# Side-chain swaps in a minibinder against the copper chaperone PCu(A)C

The surface of PCu(A)C considered here consisted of methionine-rich strands bordered by loops of mostly polar and charged residues. The target was a copper chaperone from Streptomycetaceae, possibly represented by a single domain, and the binder was a 94-residue miniprotein. All structures and effects on binding were computed, and none was measured in an experiment.

Target sequence: MNRRITLAAALTLTAGLALAGCGDAAPKLEVVDAYMPQPVNQDMAGAYFTVKNNTDTADKLTSVTSNLAKDISIHKTVGSKMERVESLPVPANGTLQLGRGGNHLMFMGLKSKPTKNDVVTIQLHFANAEPVRVSVPVKAADYQPKH

Starting binder sequence: SKTWIMLSLIKGRDADGNKRSVRPVLKQGNELHVLDADGNEKTLTLPDSLAKLIDEAAKSDSDELTKAAKRRLAEFLGFKDAEYIELMFLVFDD

Co-folded model of the target and the binder:
Amino acid sequence: MNRRITLAAALTLTAGLALAGCGDAAPKLEVVDAYMPQPVNQDMAGAYFTVKNNTDTADKLTSVTSNLAKDISIHKTVGSKMERVESLPVPANGTLQLGRGGNHLMFMGLKSKPTKNDVVTIQLHFANAEPVRVSVPVKAADYQPKH
Amino acid sequence: SKTWIMLSLIKGRDADGNKRSVRPVLKQGNELHVLDADGNEKTLTLPDSLAKLIDEAAKSDSDELTKAAKRRLAEFLGFKDAEYIELMFLVFDD
Repeated sequence: MNRRITLAAALTLTAGLALAGCGDAAPKLEVVDAYMPQPVNQDMAGAYFTVKNNTDTADKLTSVTSNLAKDISIHKTVGSKMERVESLPVPANGTLQLGRGGNHLMFMGLKSKPTKNDVVTIQLHFANAEPVRVSVPVKAADYQPKH
Repeated sequence: SKTWIMLSLIKGRDADGNKRSVRPVLKQGNELHVLDADGNEKTLTLPDSLAKLIDEAAKSDSDELTKAAKRRLAEFLGFKDAEYIELMFLVFDD
């Protein structure tokens, strides 16, 4: 008579109990490399960042809010033209990049003029994910990230 | 209508070979607001022909007009060799 019951029970227990996970994962949406070139006046400013989507689910950046300005719009670039858009896609396991010559934020009617080394707090709103709070350092007006 | 030069940067060298950096930020008619490398604001007056060229480039999908506007603006700002020219336009219809 073979000992099949003992072998089957051992394999089932080992496989079934090993799947419990512990520990912190990377944030679902991670914002890096944020900055704002110092604006010339209180009429407008631009801002840039990269959103990393660490999930298998695509999302969209749908709005941005801040105490600095009531009117904050999302833009893409087509040739040398800026075009206001309602949202920008954040691909599953991918990135949304805002950078010079590309996608960007535009702040209109600033409540104060930020200067180099100030920090502007913004909140990114997504179609699916919870809002993400970002601290945006104000850089020199001619700042370019290396790379 | 106004022509806004948003998120713009010109880097290169002047006629003497010295490094030069200018950020044209806002154009209203013939007035051009720029920031220099130190963040100092200056207001310059564009010639009528250049102001009109920039307005035409901003309203057009023409790569040729955009290249002409970039070159002439860099020349006006004192660049002999512009190594990087970023000009992005936003036009408000008022």

Every swap was made in the binder. Each mutant was built from, and compared with, the best design up to that point, called the reference.

## The binder's strands and helices

The starting design served as the first reference. It could not be placed reliably on the target, so none of its residues had assignable contacts. Mutant 1 combined K11->H in strand 1, T66->H in helix 2 and E86->Y in strand 5. It was inferior by the score. Its placement was also uncertain, and the loss could not be traced to any one of the new ring-bearing side chains.

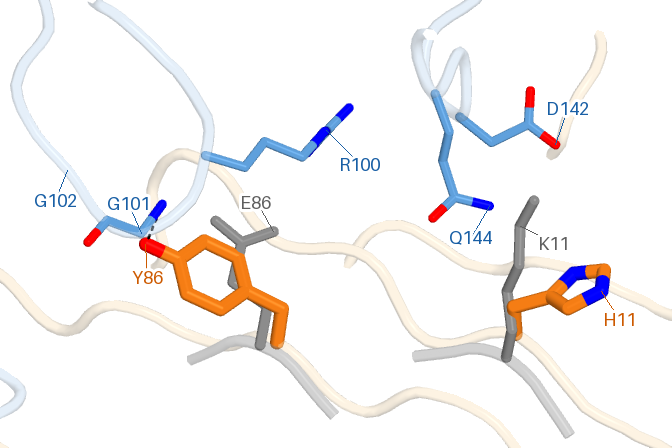
Binder swaps E86->Y and K11->H are shown near target R100, G101, D142 and Q144, with old side chains in gray, new ones in orange and target residues in blue. These views use one predicted model apiece and draw its polar contacts as dashes; only those that persist from model to model count as bonds in the text.

Mutant 2 carried only E86->Q, which removed a negative charge from strand 5 while keeping nearly the same shape. Predicted affinity was lower. This suggested that the carboxylate was useful, although no dependable binding geometry was available to show why.

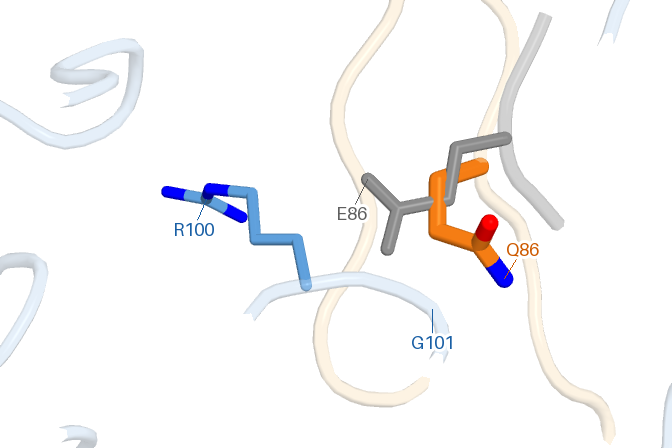
Binder swap E86->Q is shown with target R100 and G101.

In mutant 3, M88->E replaced a flexible, nonpolar side chain in strand 5 with an acid. The modelled interaction stayed about as strong as before. The binder still lacked a defined position, so the result said little about what this site preferred.

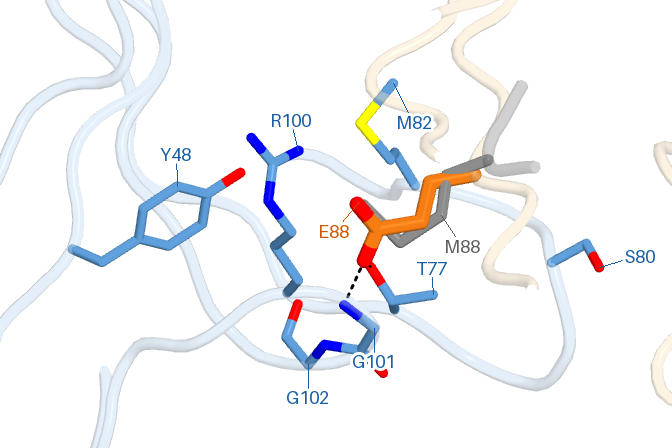
Binder swap M88->E is shown among target Y48, T77, S80, M82, R100 and G101.

Mutant 4 altered strand 1, exchanging an aromatic ring for a positive charge with W4->R and adding a ring nearby with M6->Y. Predicted affinity was essentially unchanged, and the binder's orientation remained unresolved.

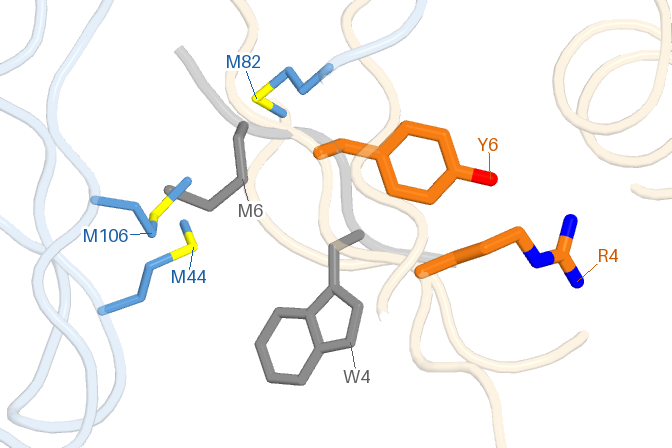
Binder swaps M6->Y and W4->R are shown with target M44, M82 and M106.

In helix 1, mutant 5 traded a charged side chain for an aromatic one through K59->Y. The swap was expected to leave affinity much as it was. No trustworthy contacts emerged for the tyrosine.

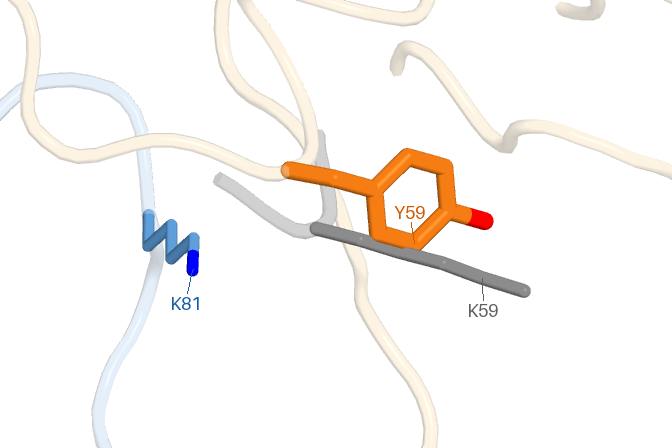
Binder swap K59->Y is shown beside target K81.

Mutant 6 brought together W4->H in strand 1, R23->K in strand 2 and Y84->E in strand 5. The combination was predicted to impair binding. It removed two large aromatic side chains, but without a settled complex the cause was unclear, and the starting design remained the reference.

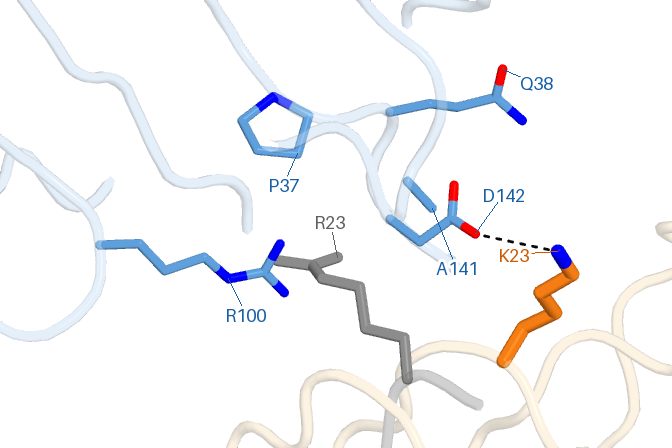
Binder swap R23->K is shown with target P37, Q38, R100, A141 and D142.

Mutant 7 paired V25->F, which enlarged a nonpolar side chain in strand 2, with M88->L, which put a branched one in strand 5. Predicted affinity was far higher, and the binder now took up a defined position. Its F25 rested against target V40, while its L88 lay against target S80, M82 and G101. Burial of nonpolar surface at separate sites plausibly fixed the orientation, although neither swap was tested alone. This mutant became the reference.

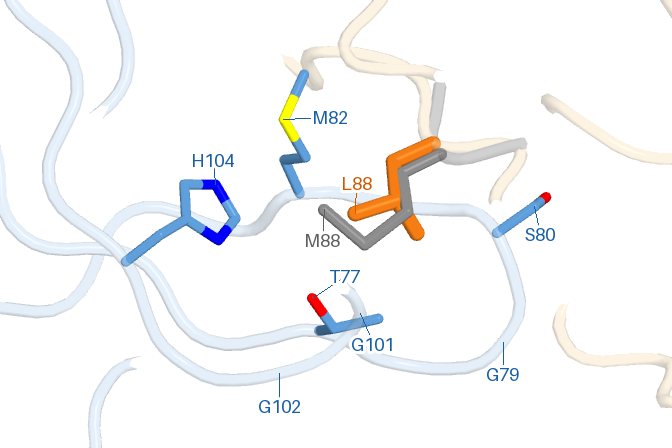
Binder swap M88->L is shown among target T77, G79, S80, M82, G101 and H104.

## The target's strand edge and R100 loop

Mutant 8 changed adjacent residues of strand 5 with E86->H and L87->I. In the reference, binder E86 lay against target R100 and G101, forming a salt bridge with the former and a hydrogen bond to the backbone of the latter. Binder L87 only grazed target S80. The modelled interaction became much weaker, and the binder lost its defined placement. Removal of the acid was a plausible cause, in line with mutant 2, but the isoleucine could also have contributed.

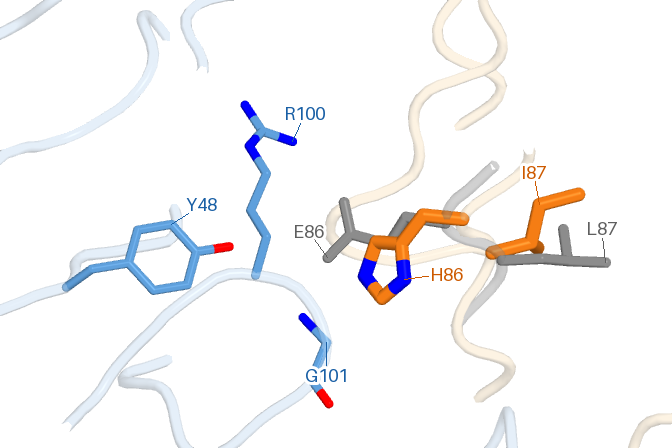
Binder swaps E86->H and L87->I are shown with target Y48, R100 and G101.

Mutant 9 introduced A37->R in a loop and F89->R in strand 5. Binder A37 had no persistent partner, whereas F89 touched target S80 and made main-chain hydrogen bonds with the backbone of target S80 and M82, as paired strands do. This mutant was far inferior by the score and had no reliable binding geometry. Arginine can form the same backbone bonds, so any harm at position 89 probably came through lost packing or added charge, perhaps repelled by target K81. The role of the loop swap was not separated.

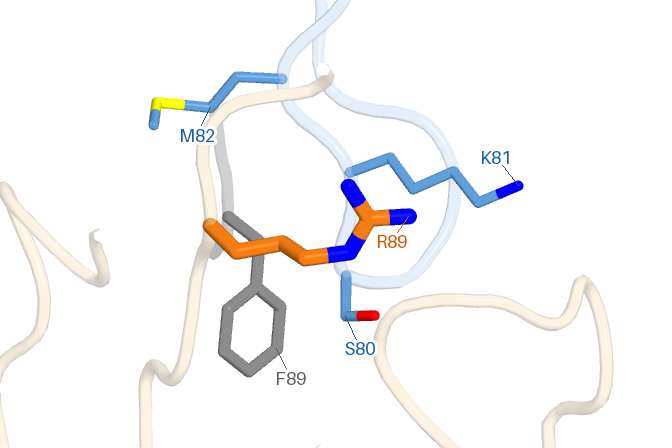
Binder swap F89->R is shown beside target S80, K81 and M82.

In mutant 10, L35->F in strand 3 accompanied E86->D in strand 5. Binder L35 had contacted target V40, and binder E86 had engaged target R100 and G101. The pair was expected to reduce affinity sharply, and the complex was no longer well defined. Aspartate kept the charge but may have lacked the reach of glutamate, or the phenylalanine may have been too bulky beside target V40.

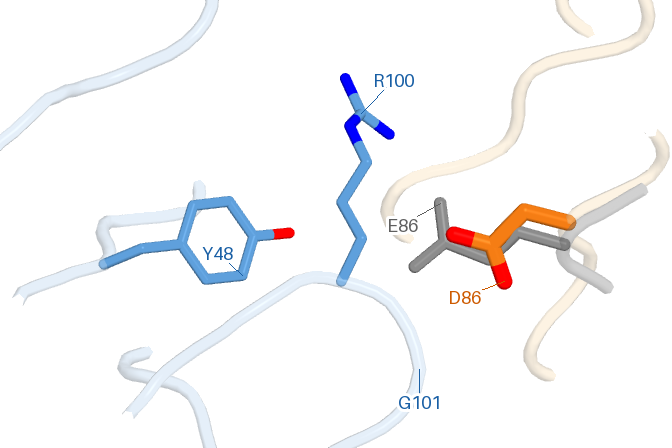
Binder swap E86->D is shown with target Y48, R100 and G101.

Mutant 11 carried the single swap R23->N in strand 2. The arginine had touched target A141 and hydrogen-bonded to the backbone of target Q38 and A141, with its positive charge close to that of target R100. The swap was predicted to improve binding greatly, and the mutant became the reference. Binder N23 kept both the packing and the hydrogen bond at target A141, so relief of charge repulsion was the likely benefit. The lysine in mutant 6 would have offered no such relief.

Elsewhere, binder L7 gained contact with target G46, and binder A57 lost a backbone hydrogen bond to target S80. Binder E86 also lost its packing and salt bridge with target R100, which indicated that this ion pair was not indispensable.

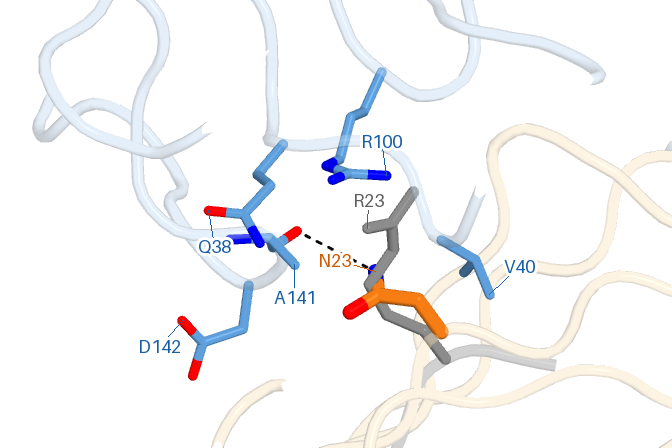
Binder swap R23->N is shown among target Q38, V40, R100, A141 and D142.

## The rim of the interface

Mutant 12 enlarged two side chains, through V34->L in strand 3 and A58->W in helix 1. The original residues had only brushed target V40 and K81, respectively. Predicted affinity was lower, and neither swap was kept. Binder L34 found no lasting contact, but W58 lay against target K81 and made a backbone hydrogen bond to it, while binder E86 bonded again with target R100 and G101. These added contacts did not explain the decline.

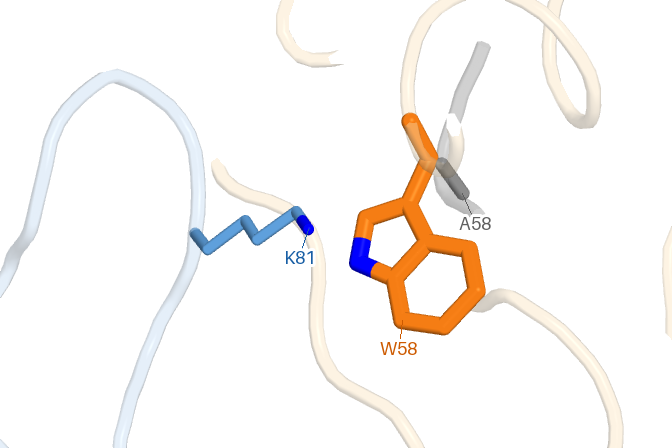
Binder swap A58->W is shown beside target K81.

Mutant 13 combined Q28->G in a loop with D63->P in helix 2, where neither original residue had consistently touched the target. It was superior by the score and replaced the reference. The new residues made no steady contact either. However, binder L35 reached target A141, and binder E41 and E86 formed salt bridges with target K113 and R100, respectively, while binder L7 left target G46. Glycine permits unusual turns and proline can favor the start of a helix, so either swap may have acted indirectly through the binder's shape.

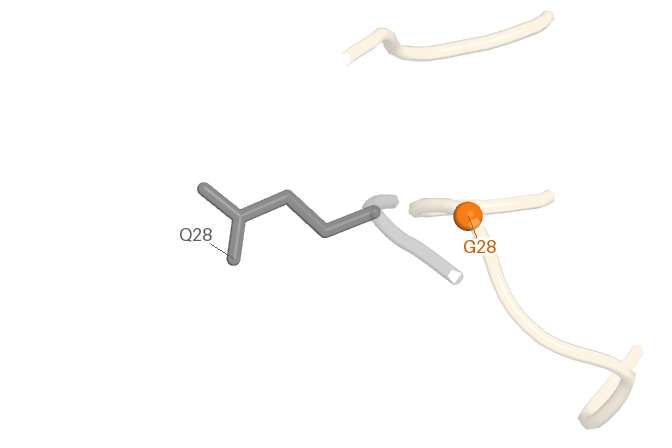
Binder swap Q28->G is shown with no target residue near enough to be drawn.

## Binder strand 1 and the surface facing it

Mutant 14 placed L9->S and K11->Q in strand 1. Binder L9 had nestled against target R100, D142 and Q144. Binder K11 had lain along target D142 and Q144, hydrogen-bonding to Q144 and to the backbone of D142. The modelled interaction got far weaker, and the mutant was set aside.

Both new side chains engaged only target Q144, S9 by a hydrogen bond and Q11 by packing. The binder also lost the bond from its S21 to target D142 and its salt bridges to target K113 and R100. New contacts from binder E41 to target V40 and N41, and from binder E86 to target G101, did not compensate. The shorter side chains probably left the target loop around D142 poorly covered.

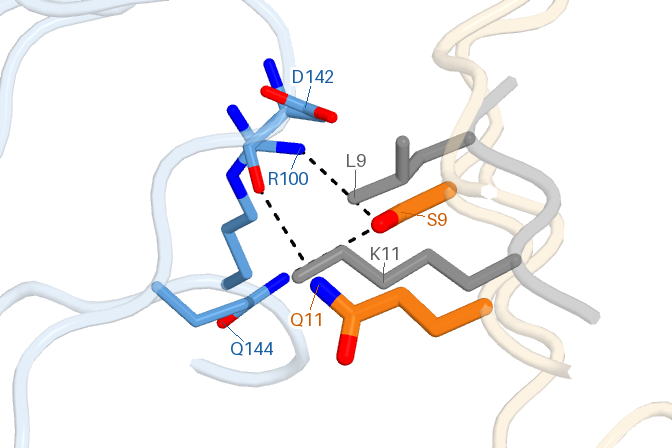
Binder swaps K11->Q and L9->S are shown with target R100, D142 and Q144.

Mutant 15 contained I5->Y and L7->K in strand 1, with T66->V in helix 2. Binder I5 had contacted target M44, L7 had contacted target M44 and M82, and T66 had scarcely reached target S80. The set was expected to enhance affinity, and all three swaps entered the reference.

Binder Y5 now spanned target M44 and M108, V66 sat against target S80, and K7 lay on target M44 and M106 despite the nearby like charge of target R100. In addition, binder F25 met target M44, F92 met target M108, and A58 made a backbone hydrogen bond to target K81. Aromatic rings and the aliphatic stem of lysine both suit methionine, so fuller coverage of this patch was a likely reason, though no single swap could be credited.

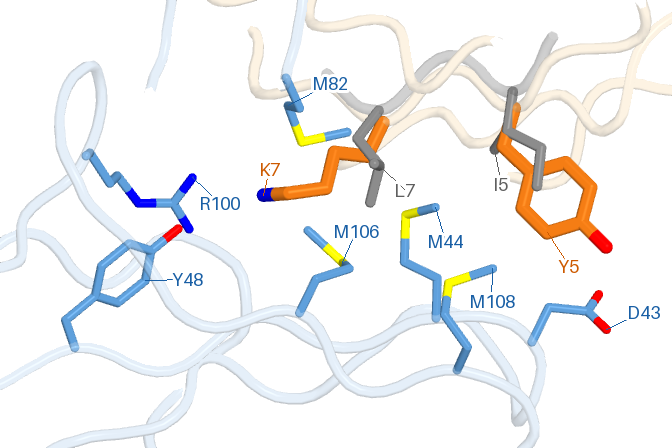
Binder swaps L7->K and I5->Y are shown among target M44, M82, R100, M106 and M108.

Mutant 16 combined K7->Q in strand 1 with G28->N in a loop. The lysine had rested on target M44 and M106 near R100, and the glycine had no regular partner. Predicted affinity was about the same, so the reference was retained. Binder Q7 touched only target M44, binder K27 lost a salt bridge with target D43, and binder L90 lost contact with target M44. Reduced repulsion may have been offset by these losses, and neither the lysine nor the glycine appeared essential.

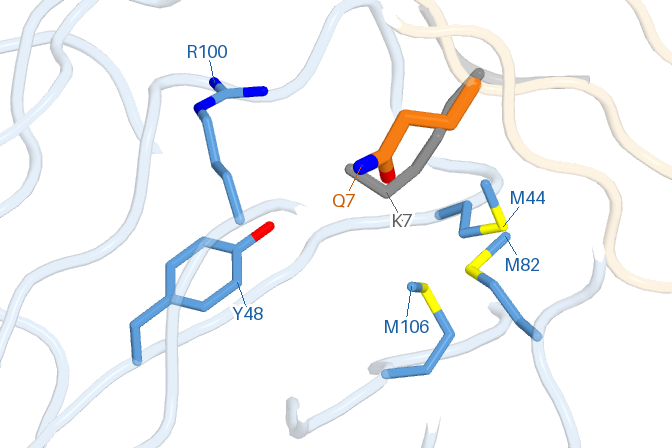
Binder swap K7->Q is shown with target M44, Y48, M82, R100 and M106.

## The whole interface

The best design overall was mutant 15, which carried I5->Y, L7->K, R23->N, V25->F, Q28->G, D63->P, T66->V and M88->L. It was far superior to the starting design by the score, and its interface was predicted with confidence.

Final binder sequence: SKTWYMKSLIKGRDADGNKRSVNPFLKGGNELHVLDADGNEKTLTLPDSLAKLIDEAAKSDSPELVKAAKRRLAEFLGFKDAEYIELLFLVFDD

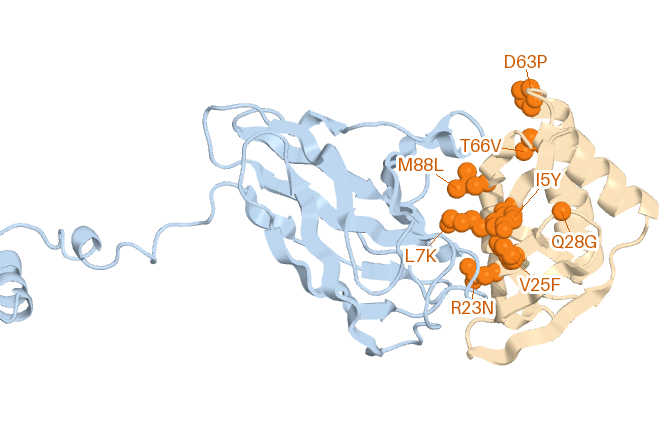
The final complex is shown with the target in pale blue, the binder in pale orange and the side chains that differ from the start as orange spheres.

The predictions favored a binder whose strand 5 paired, through F89, with the backbone of target S80 and M82, and whose nonpolar side chains covered the target's methionines and V40. Aromatic residues at binder positions 5, 25 and 92 and leucines at 35, 88 and 90 supplied that cover, with valine at 66 against target S80. Binder position 7 tolerated lysine or glutamine. Toward the target's loops, the favored binder residues were a neutral hydrogen-bonding asparagine at 23, glutamate at 86 facing target R100, and leucine at 9 with lysine at 11 reaching target D142 and Q144.

The predictions disfavored arginine at binder position 23 and every mutant that replaced E86. With less certainty, because the swaps came in pairs, they also argued against shortening binder L9 and K11, putting arginine at 89, or adding bulk at 34, 35 and 58.